# Changing a nanobody against a Bacillaceae general stress protein

The nanobody covered a patch of helices and loops on its target, a general stress protein from Bacillaceae. This surface offered a proline and a tryptophan for nonpolar packing, glutamates for charge pairing, and backbone groups for hydrogen bonding. All structures and binding changes described here were computed predictions, not observations.

Target sequence: MKQIHSIEEFNSILEEKSPAFLLKHSTTCPVSQAAYEEYESFTSSNSSVPAYFLTVQDARPVSNHVAEEYHIKHESPQAILFLNKDVVWHASHWKITEDSLAKAVSENS

Starting nanobody, numbered sequentially rather than by an antibody scheme: QLQLVESGGGLVQAGGSMRLSCAASRNVPFPYMGWHRQAPGKQRELVAKILRGRISYADSVKGRFTISRDNTKNTVYLQMNSLKVEDTAVYYCAAAAEGDTEGYWGQGTQVTVSS

Here is the predicted structure of the unmutated complex.
């Protein structure tokens, strides 16, 4: 999975990739560390959907942009699945698991 | 209302050992318990964690540090062996209960390794 740092990078991903995952991660949050581990484990064994993440500490403008443009309440951790430039699934906190990520792909691809 | 209380820090010579403890003030399940550290002028970094029974270590401490937890308490331990000067930092306990949105931090305990 690849870290993104700018709105330009985010927009380019949506132009070039469908479907695609984004994780909003907080490096100082224990719950976010748990979600990051689930996300990393899932994405390293499942390469069919390109996976990206941002850290809220590094890329707050991107995090705000996603919340505003797609009308999704900002949460951290938060995993989002995009399909054809639209949000088709999202989950936050302890709901981010290998199983929920796999199910999101299965049900929305 | 939830408090994490660290103990066991202090001064130790390089090559020595030290054991840190962290007890949670509530007796509830914690799927996540772990240790982070922050050296002077550096960002806080993960040292070791237990997540749903799975143990992970930072590369810099593998083989020297051991994380464990007490089955009968919400207490997590960090056994630190073969300590190096670069292990000098404030060590923070971290925990998250099921249903938490962020989790909890202890106040930190200083570990100083002298050459």
């Amino acid at each position: 999975m690849k870290q993104i740092h700018s709105i330009e990078e985010f927009n380019s991903i949506l132009e070039e990739k469908s479907p695609a995952f984004l994780l909003k991660h907080s490096t100082t949050c224990p719950v976010s560390q748990a979600a990051y581990e689930e996300y990393e484990s899932f994405t390293s064994s499942n390469s069919s959907v390109p996976a990206y993440f941002l850290t809220v500490q590094d890329a707050r403008p991107v995090s705000n942009h996603v919340a505003e443009e797609y009308h999704i309440k900002h949460e951290s951790p938060q995993a989002i699945l995009f399909l054809n430039k639209d949000v088709v699934w999202h989950a936050s906190h302890w709901k981010i698991t290998e199983d929920s990520l796999a199910k999101a792909v299965s049900e929305n691809s | 209302q939830l408090q994490l209380v660290e103990s066991g820090g202090g001064l130790v010579q390089a090559g020595g050992s030290m054991r840190l403890s962290c007890a949670a003030s509530r007796n509830v399940p914690f799927p996540y318990m772990g240790w982070h550290r922050q050296a002077p002028g550096k960002q806080r970094e993960l040292v070791a964690k237990i997540l749903r029974g799975r143990i992970s270590y930072a590369d810099s401490v593998k083989g020297r540090f051991t994380i464990s937890r007490d089955n009968t308490k919400n207490t997590v331990y960090l056994q630190m062996n073969s300590l190096k000067v670069e292990d000098t930092a404030v060590y923070y306990c971290a925990a998250a209960a099921e249903g938490d949105t962020e989790g909890y931090w202890g106040q930190g305990t200083q570990v100083t390794v002298s050459s």

At the start, binder Pro31 in CDR1, Arg52 in CDR2 and Ala96 in CDR3 gathered around target Trp94. Binder Lys49 formed a salt bridge with target Glu37, while binder Glu102 and Trp105 held the target stretch from Thr28 to Val31. Each variant was made from the best design so far, called the parent sequence.

Variant 1. The binder received leucine in place of Tyr32 in CDR1. Of the two, the parent sequence and this variant, the better predicted binder was the variant. Tyrosine had rested on target Pro30, whereas leucine also reached Ala34 and Trp94, suggesting a good fit among these nonpolar groups. Binder His36 and Leu46 engaged target Glu37, and binder Lys49 added a salt bridge to Glu38, although a backbone hydrogen bond to target Trp94 was among the losses. The change was carried forward.

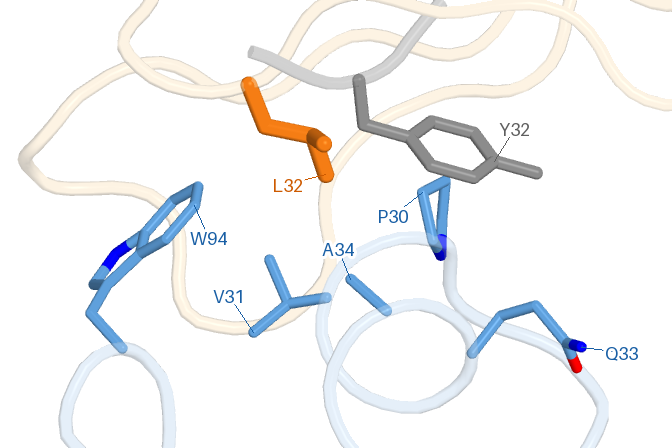
Leucine in place of Tyr32 near target Pro30, Ala34 and Trp94, with the old side chain gray, the new one orange and target residues blue. These views use one predicted model apiece and draw its polar contacts as dashes; the text goes by what most predictions agree on, which may be fewer bonds.

Variant 2. CDR3 took leucine in place of Ala96 and serine in place of Glu102. The complex was predicted to hold far less tightly than that of the parent sequence. Ala96 had touched target Trp94, and Glu102 had lain against target Cys29 while bonding backbone to backbone with Val31. No reliable binding arrangement emerged, and either crowding by leucine or lost packing with serine could have been responsible.

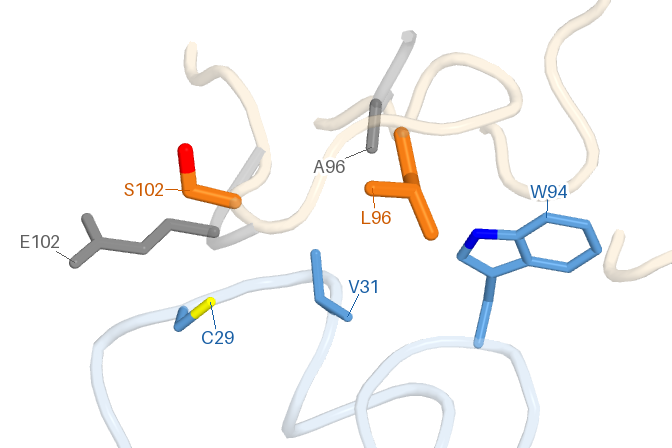
Leucine in place of Ala96 and serine in place of Glu102, with target Cys29, Val31 and Trp94.

Variant 3. Arginine in place of binder Lys49, with proline in place of Glu102, was by my reading of the prediction a large loss for binding. Lys49 had paired with target Glu37 and Glu38, but the variant could not be placed with confidence. Arginine preserved the charge in a bulkier form, while proline restricted a backbone that had bonded to target Val31. Either might have disturbed the fit.

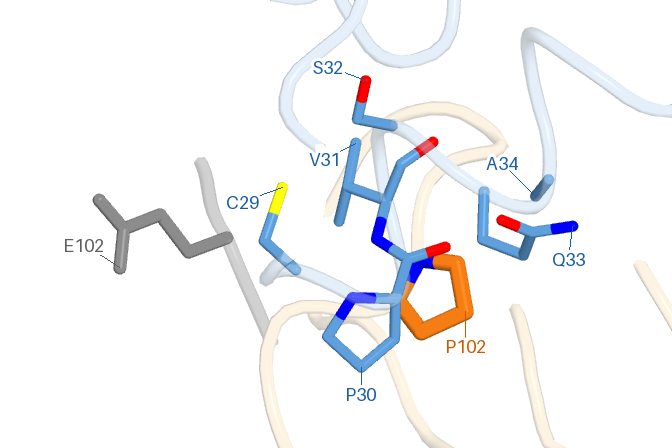
Proline in place of Glu102, laid onto the parent's pose beside target Cys29 to Ala34.

Variant 4. The binder was altered by leucine in place of Gly103 in CDR3. Its modelled grip on the target was thereby greatly loosened. Glycine had only grazed target Pro30 and Val31, and with leucine no dependable complex formed. Such light contact may have reflected a gap too narrow for a side chain, or a backbone shape best suited to glycine.

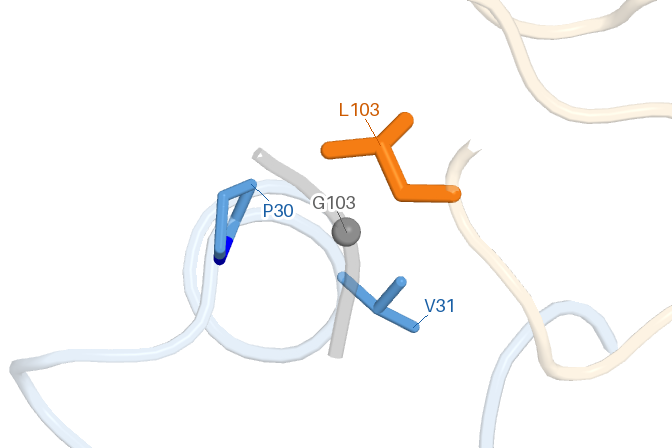
Leucine in place of Gly103, with target Pro30 and Val31.

Variant 5. The binder with valine in place of Pro31 and tyrosine in place of Glu102 was a far weaker predicted hit than the parent sequence. Pro31 had met target Trp94, and Glu102 had met target Cys29 and Val31. The changes thus fell on separate parts of the interface, and the variant's uncertain placement left their effects unresolved.

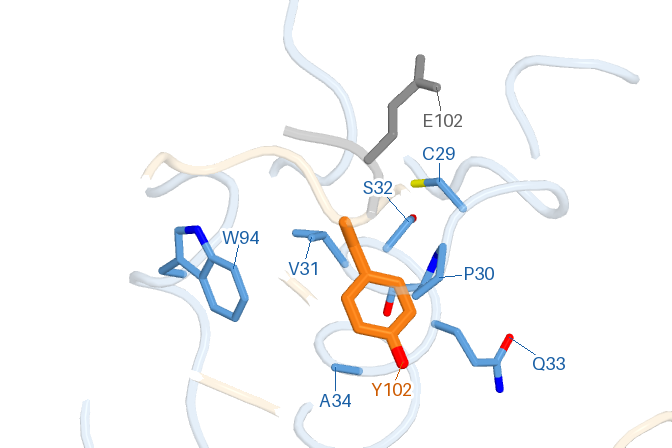
Tyrosine in place of Glu102, overlaid on the parent's pose near target Cys29 to Ala34 and Trp94.

Variant 6. The binder took phenylalanine in place of Arg54 and arginine in place of Ala94. Between this variant and the parent sequence, the better computed binder was the parent by far. The changes removed a CDR2 salt bridge to target Glu38 and put a long, charged side chain where a CDR3 methyl group had met target Pro30. Both were plausible costs, but no trustworthy structure distinguished them.

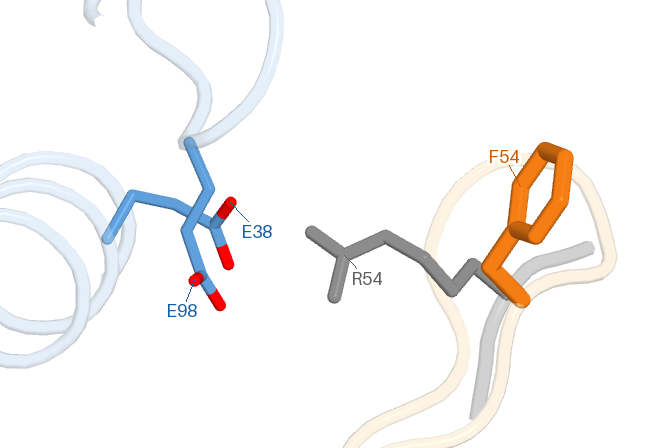
Phenylalanine in place of Arg54, laid onto the parent's pose with target Glu38 and Glu98.

Variant 7. With tyrosine in place of binder Leu32 and leucine in place of Arg52, the complex was predicted to hold more tightly than that of the parent sequence. The restored tyrosine now leaned on target Ala34. Leu52 met target Trp94 as arginine had, perhaps suiting the ring better by being wholly nonpolar. Binder His36 moved its hydrogen bond from target Glu37 to Gln33, and binder Lys49 lost its bridge to Glu37. This variant became the parent sequence. It differed from the start only by Leu52, which therefore accounted for its advantage over the starting design.

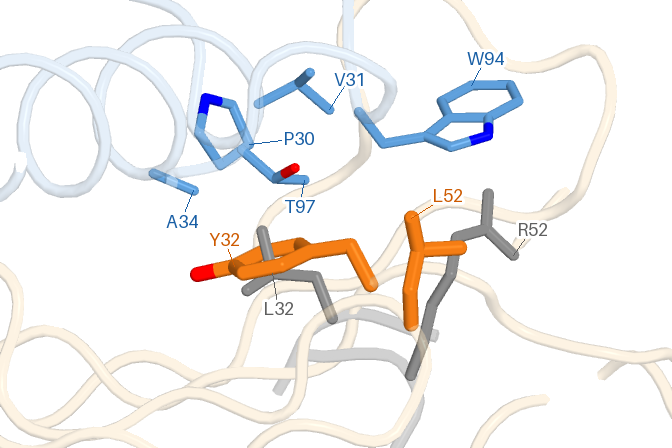
Tyrosine in place of Leu32 and leucine in place of Arg52, with target Pro30, Ala34, Trp94 and Thr97.

Variant 8. Isoleucine in place of binder Pro31, with arginine in place of Leu52, amounted to a large predicted loss for binding. Both outgoing residues had rested against target Trp94, and the variant found no convincing position. Undoing Leu52 probably contributed, and exchanging a compact proline ring for a branched side chain may have added to the cost.

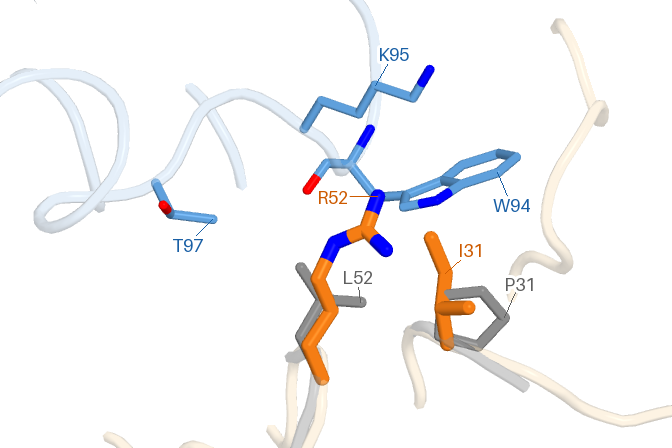
Isoleucine in place of Pro31 and arginine in place of Leu52, laid onto the parent's pose by target Trp94, Lys95 and Thr97.

Variant 9. CDR2 was altered by tyrosine in place of Arg54, and the binder's predicted grip was loosened. In this parent, arginine had formed a salt bridge with target Glu98. Tyrosine found no lasting partner, and binder Trp105 lost touch with target Gln33. A neutral ring apparently served less well than a positive charge near this acidic residue.

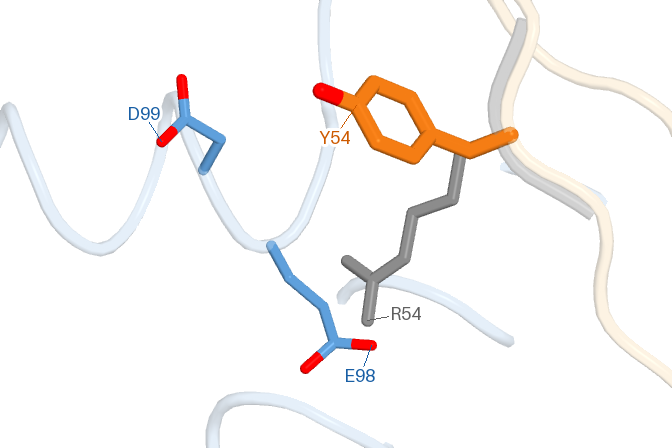
Tyrosine in place of Arg54, with target Glu98 and Asp99.

Variant 10. The binder with isoleucine in place of Leu51 in CDR2 was a much weaker computed hit than the parent sequence. Leucine had nestled against target Glu38, Trp94 and Thr97, all of which isoleucine merely brushed. With size and hydrophobicity nearly unchanged, the likely cause was shape, since the branch now lay closer to the backbone.

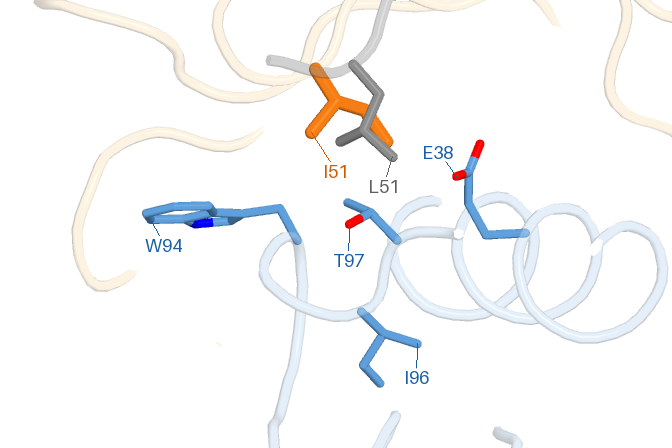
Isoleucine in place of Leu51, with target Glu38, Trp94, Ile96 and Thr97.

Variant 11. The binder received methionine in place of Gly103. Of the two sequences, the parent was predicted to be much the better binder. Glycine's faint contact with target Pro30 and Val31 gave way to an ill-defined complex. Flexible, unbranched methionine fared as leucine had, suggesting that the difficulty went beyond side-chain branching.

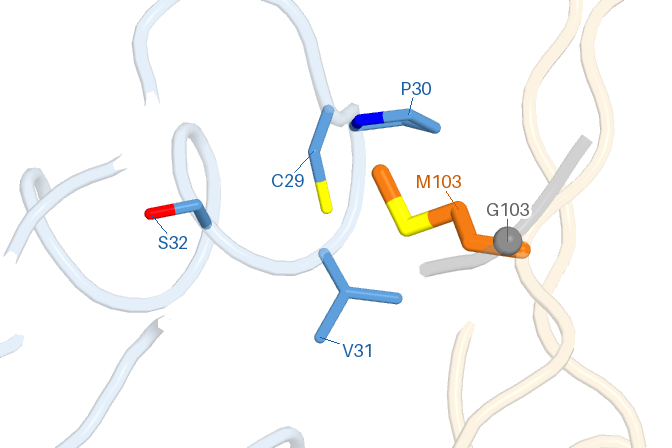
Methionine in place of Gly103, overlaid on the parent's pose beside target Cys29 to Ser32.

Variant 12. With tryptophan in place of binder Pro31, the modelled complex held far less tightly than that of the parent sequence. Proline had sat against target Trp94, and the larger ring yielded no credible arrangement. This single change showed that position 31 was sensitive in its own right, perhaps because proline both fitted the target's indole ring and shaped CDR1.

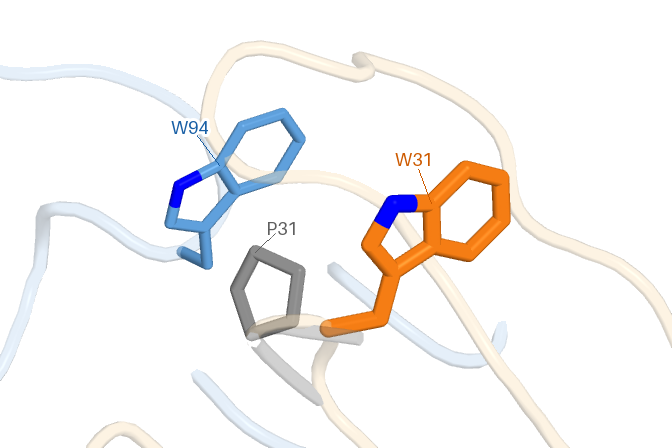
Tryptophan in place of Pro31, laid onto the parent's pose with target Trp94.

Variant 13. Tryptophan in place of binder Glu102, with valine in place of Gly103, was in my view of the prediction a heavy loss for binding. The original pair had run alongside target Cys29, Pro30 and Val31, whereas the variant's position remained uncertain. Added bulk at either site could have prevented the close approach needed for backbone hydrogen bonding.

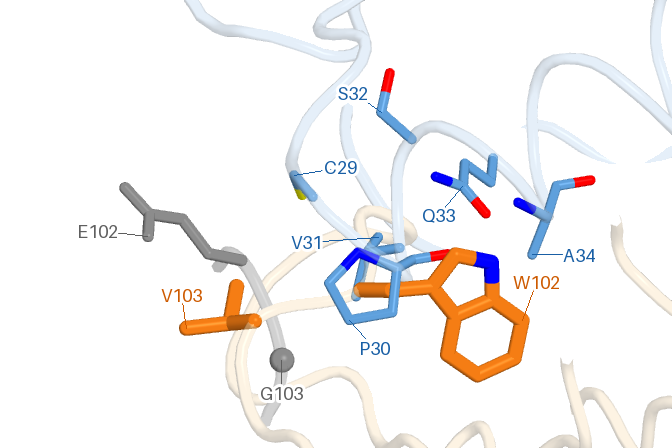
Tryptophan in place of Glu102 and valine in place of Gly103, laid onto the parent's pose by target Cys29 to Ala34.

Variant 14. CDR3 was altered by leucine in place of Asp100 and isoleucine in place of Tyr104. The binder's predicted grip was thereby greatly tightened. Direct contacts did not explain this: Asp100 had skimmed target Trp94, Leu100 had no stable partner, and both residues at 104 scarcely reached target Pro30. Elsewhere, binder His36 gained contact with target Pro30, binder Lys49 recovered its bridge to Glu37, and binder Ala96 returned to Trp94. The changes may have helped the loop settle, though neither could be credited alone. Both were carried forward.

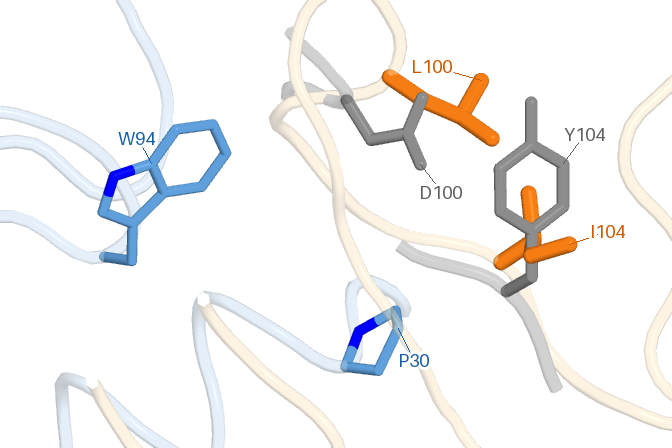
Leucine in place of Asp100 and isoleucine in place of Tyr104, with target Pro30 and Trp94.

Variant 15. The binder with serine in place of Lys49 and isoleucine in place of Glu102 was a far weaker predicted hit than the parent sequence. Short, neutral serine gave up lysine's contact with target Ala34 and its salt bridges to Glu37 and Glu38. Isoleucine still touched target Cys29, but the backbone bond to Val31 disappeared. Either loss of polar bonding could have mattered.

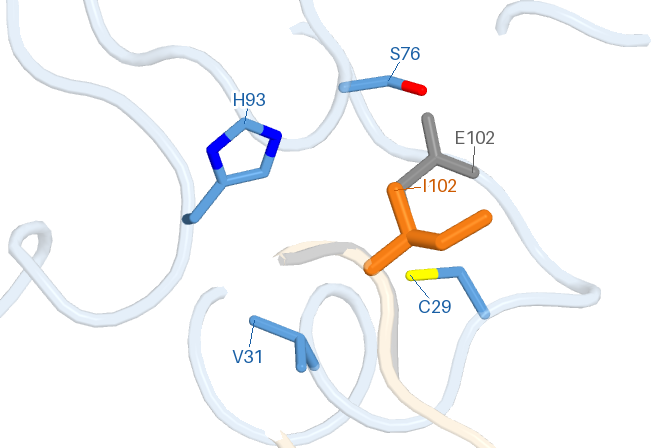
Isoleucine in place of Glu102, with target Cys29, Val31, Ser76 and His93.

Variant 16. CDR3 took leucine in place of Ala94. Between the parent sequence and this variant, the prediction strongly favored the parent. Alanine's methyl group had fitted against target Pro30, and leucine left the binder without a well-defined placement. Space here was probably limited, consistent with the earlier variant that included arginine at this position.

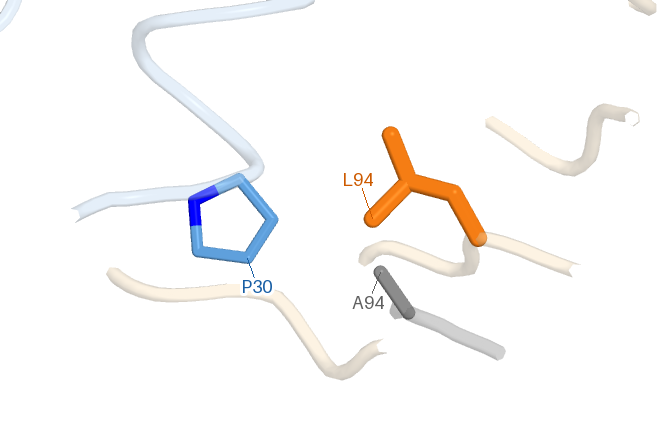
Leucine in place of Ala94, with target Pro30.

Variant 17. Isoleucine in place of binder Pro31 and arginine in place of Leu52 were applied to the current parent sequence. The complex was predicted to hold far less tightly. Ile31 kept contact with target Trp94, but Arg52 paired with target Glu38 instead of covering that ring. The binder shifted, its Tyr32 moving from target Ala34 to Pro30 and Gln33, and its His36 losing those same partners, Pro30 and Gln33. The new salt bridge apparently did not repay the rearrangement.

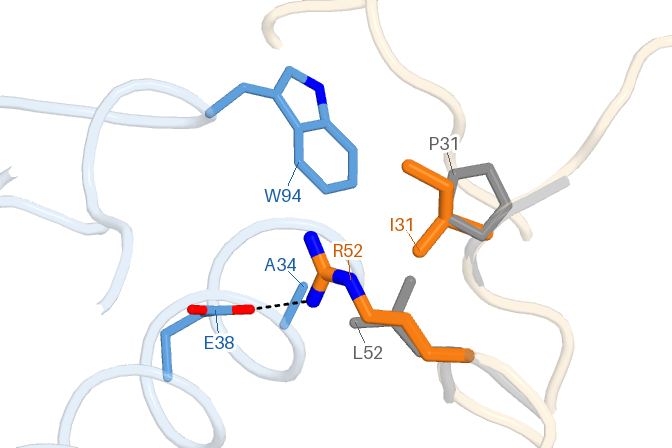
Isoleucine in place of Pro31 and arginine in place of Leu52, with the parent laid onto the new pose by target Ala34, Glu38 and Trp94.

Variant 18. Isoleucine in place of binder Arg54, with alanine in place of Gly103, came out as a large computed loss for binding. Arginine had lightly touched target Glu38 and Glu98, while isoleucine made no persistent contact. Alanine pressed more fully on target Pro30 and Val31 than glycine had, yet binder Lys49 lost its bridge to target Glu37, and binder Ala96 and Thr101 lost their packing against Trp94 and His93. Even a methyl group may have displaced CDR3, although its effect was not isolated.

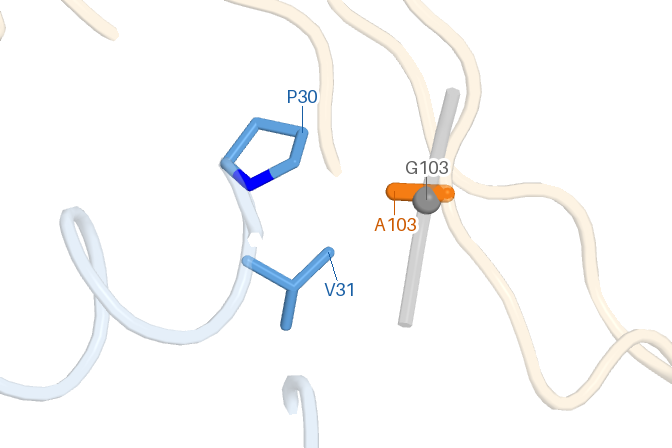
Alanine in place of Gly103, with target Pro30 and Val31.

The best design overall was variant 14, with leucine in place of Arg52, leucine in place of Asp100 and isoleucine in place of Tyr104. It was predicted to bind far better than the start, through a confidently modelled interface.

Final sequence: QLQLVESGGGLVQAGGSMRLSCAASRNVPFPYMGWHRQAPGKQRELVAKILLGRISYADSVKGRFTISRDNTKNTVYLQMNSLKVEDTAVYYCAAAAEGLTEGIWGQGTQVTVSS

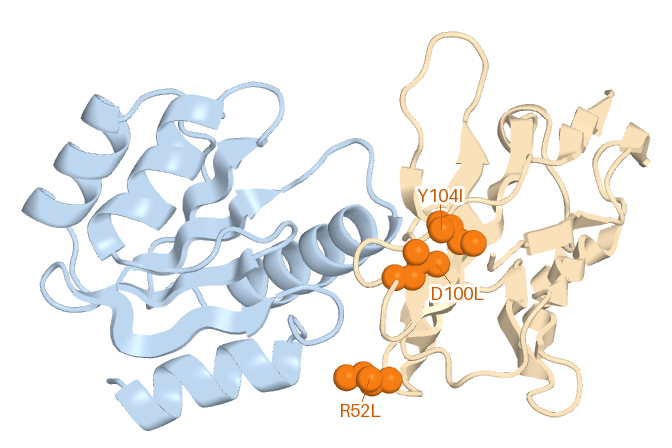
The whole final complex, with the target pale blue, the binder pale orange and side chains that differ from the start as orange spheres.

The predictions favored a closely fitted, largely nonpolar surround for target Trp94: proline at binder position 31, leucines at 51 and 52, and alanine retained at 96. Positive charge suited the target's glutamates, with binder Lys49 bridging Glu37 and Glu38, and arginine preferred to tyrosine at 54. Near target Pro30, the predictions favored small residues at binder Ala94 and Gly103, alongside the backbone bond from binder Glu102 to target Val31 and support from framework His36 and Trp105. Binder Leu100 and Ile104 were favored as a pair despite little direct contact. The changes to avoid, on these predictions, were added bulk at binder positions 31, 94 and 103, altered branching at 51, and combinations that sacrificed the salt bridges or the backbone bond.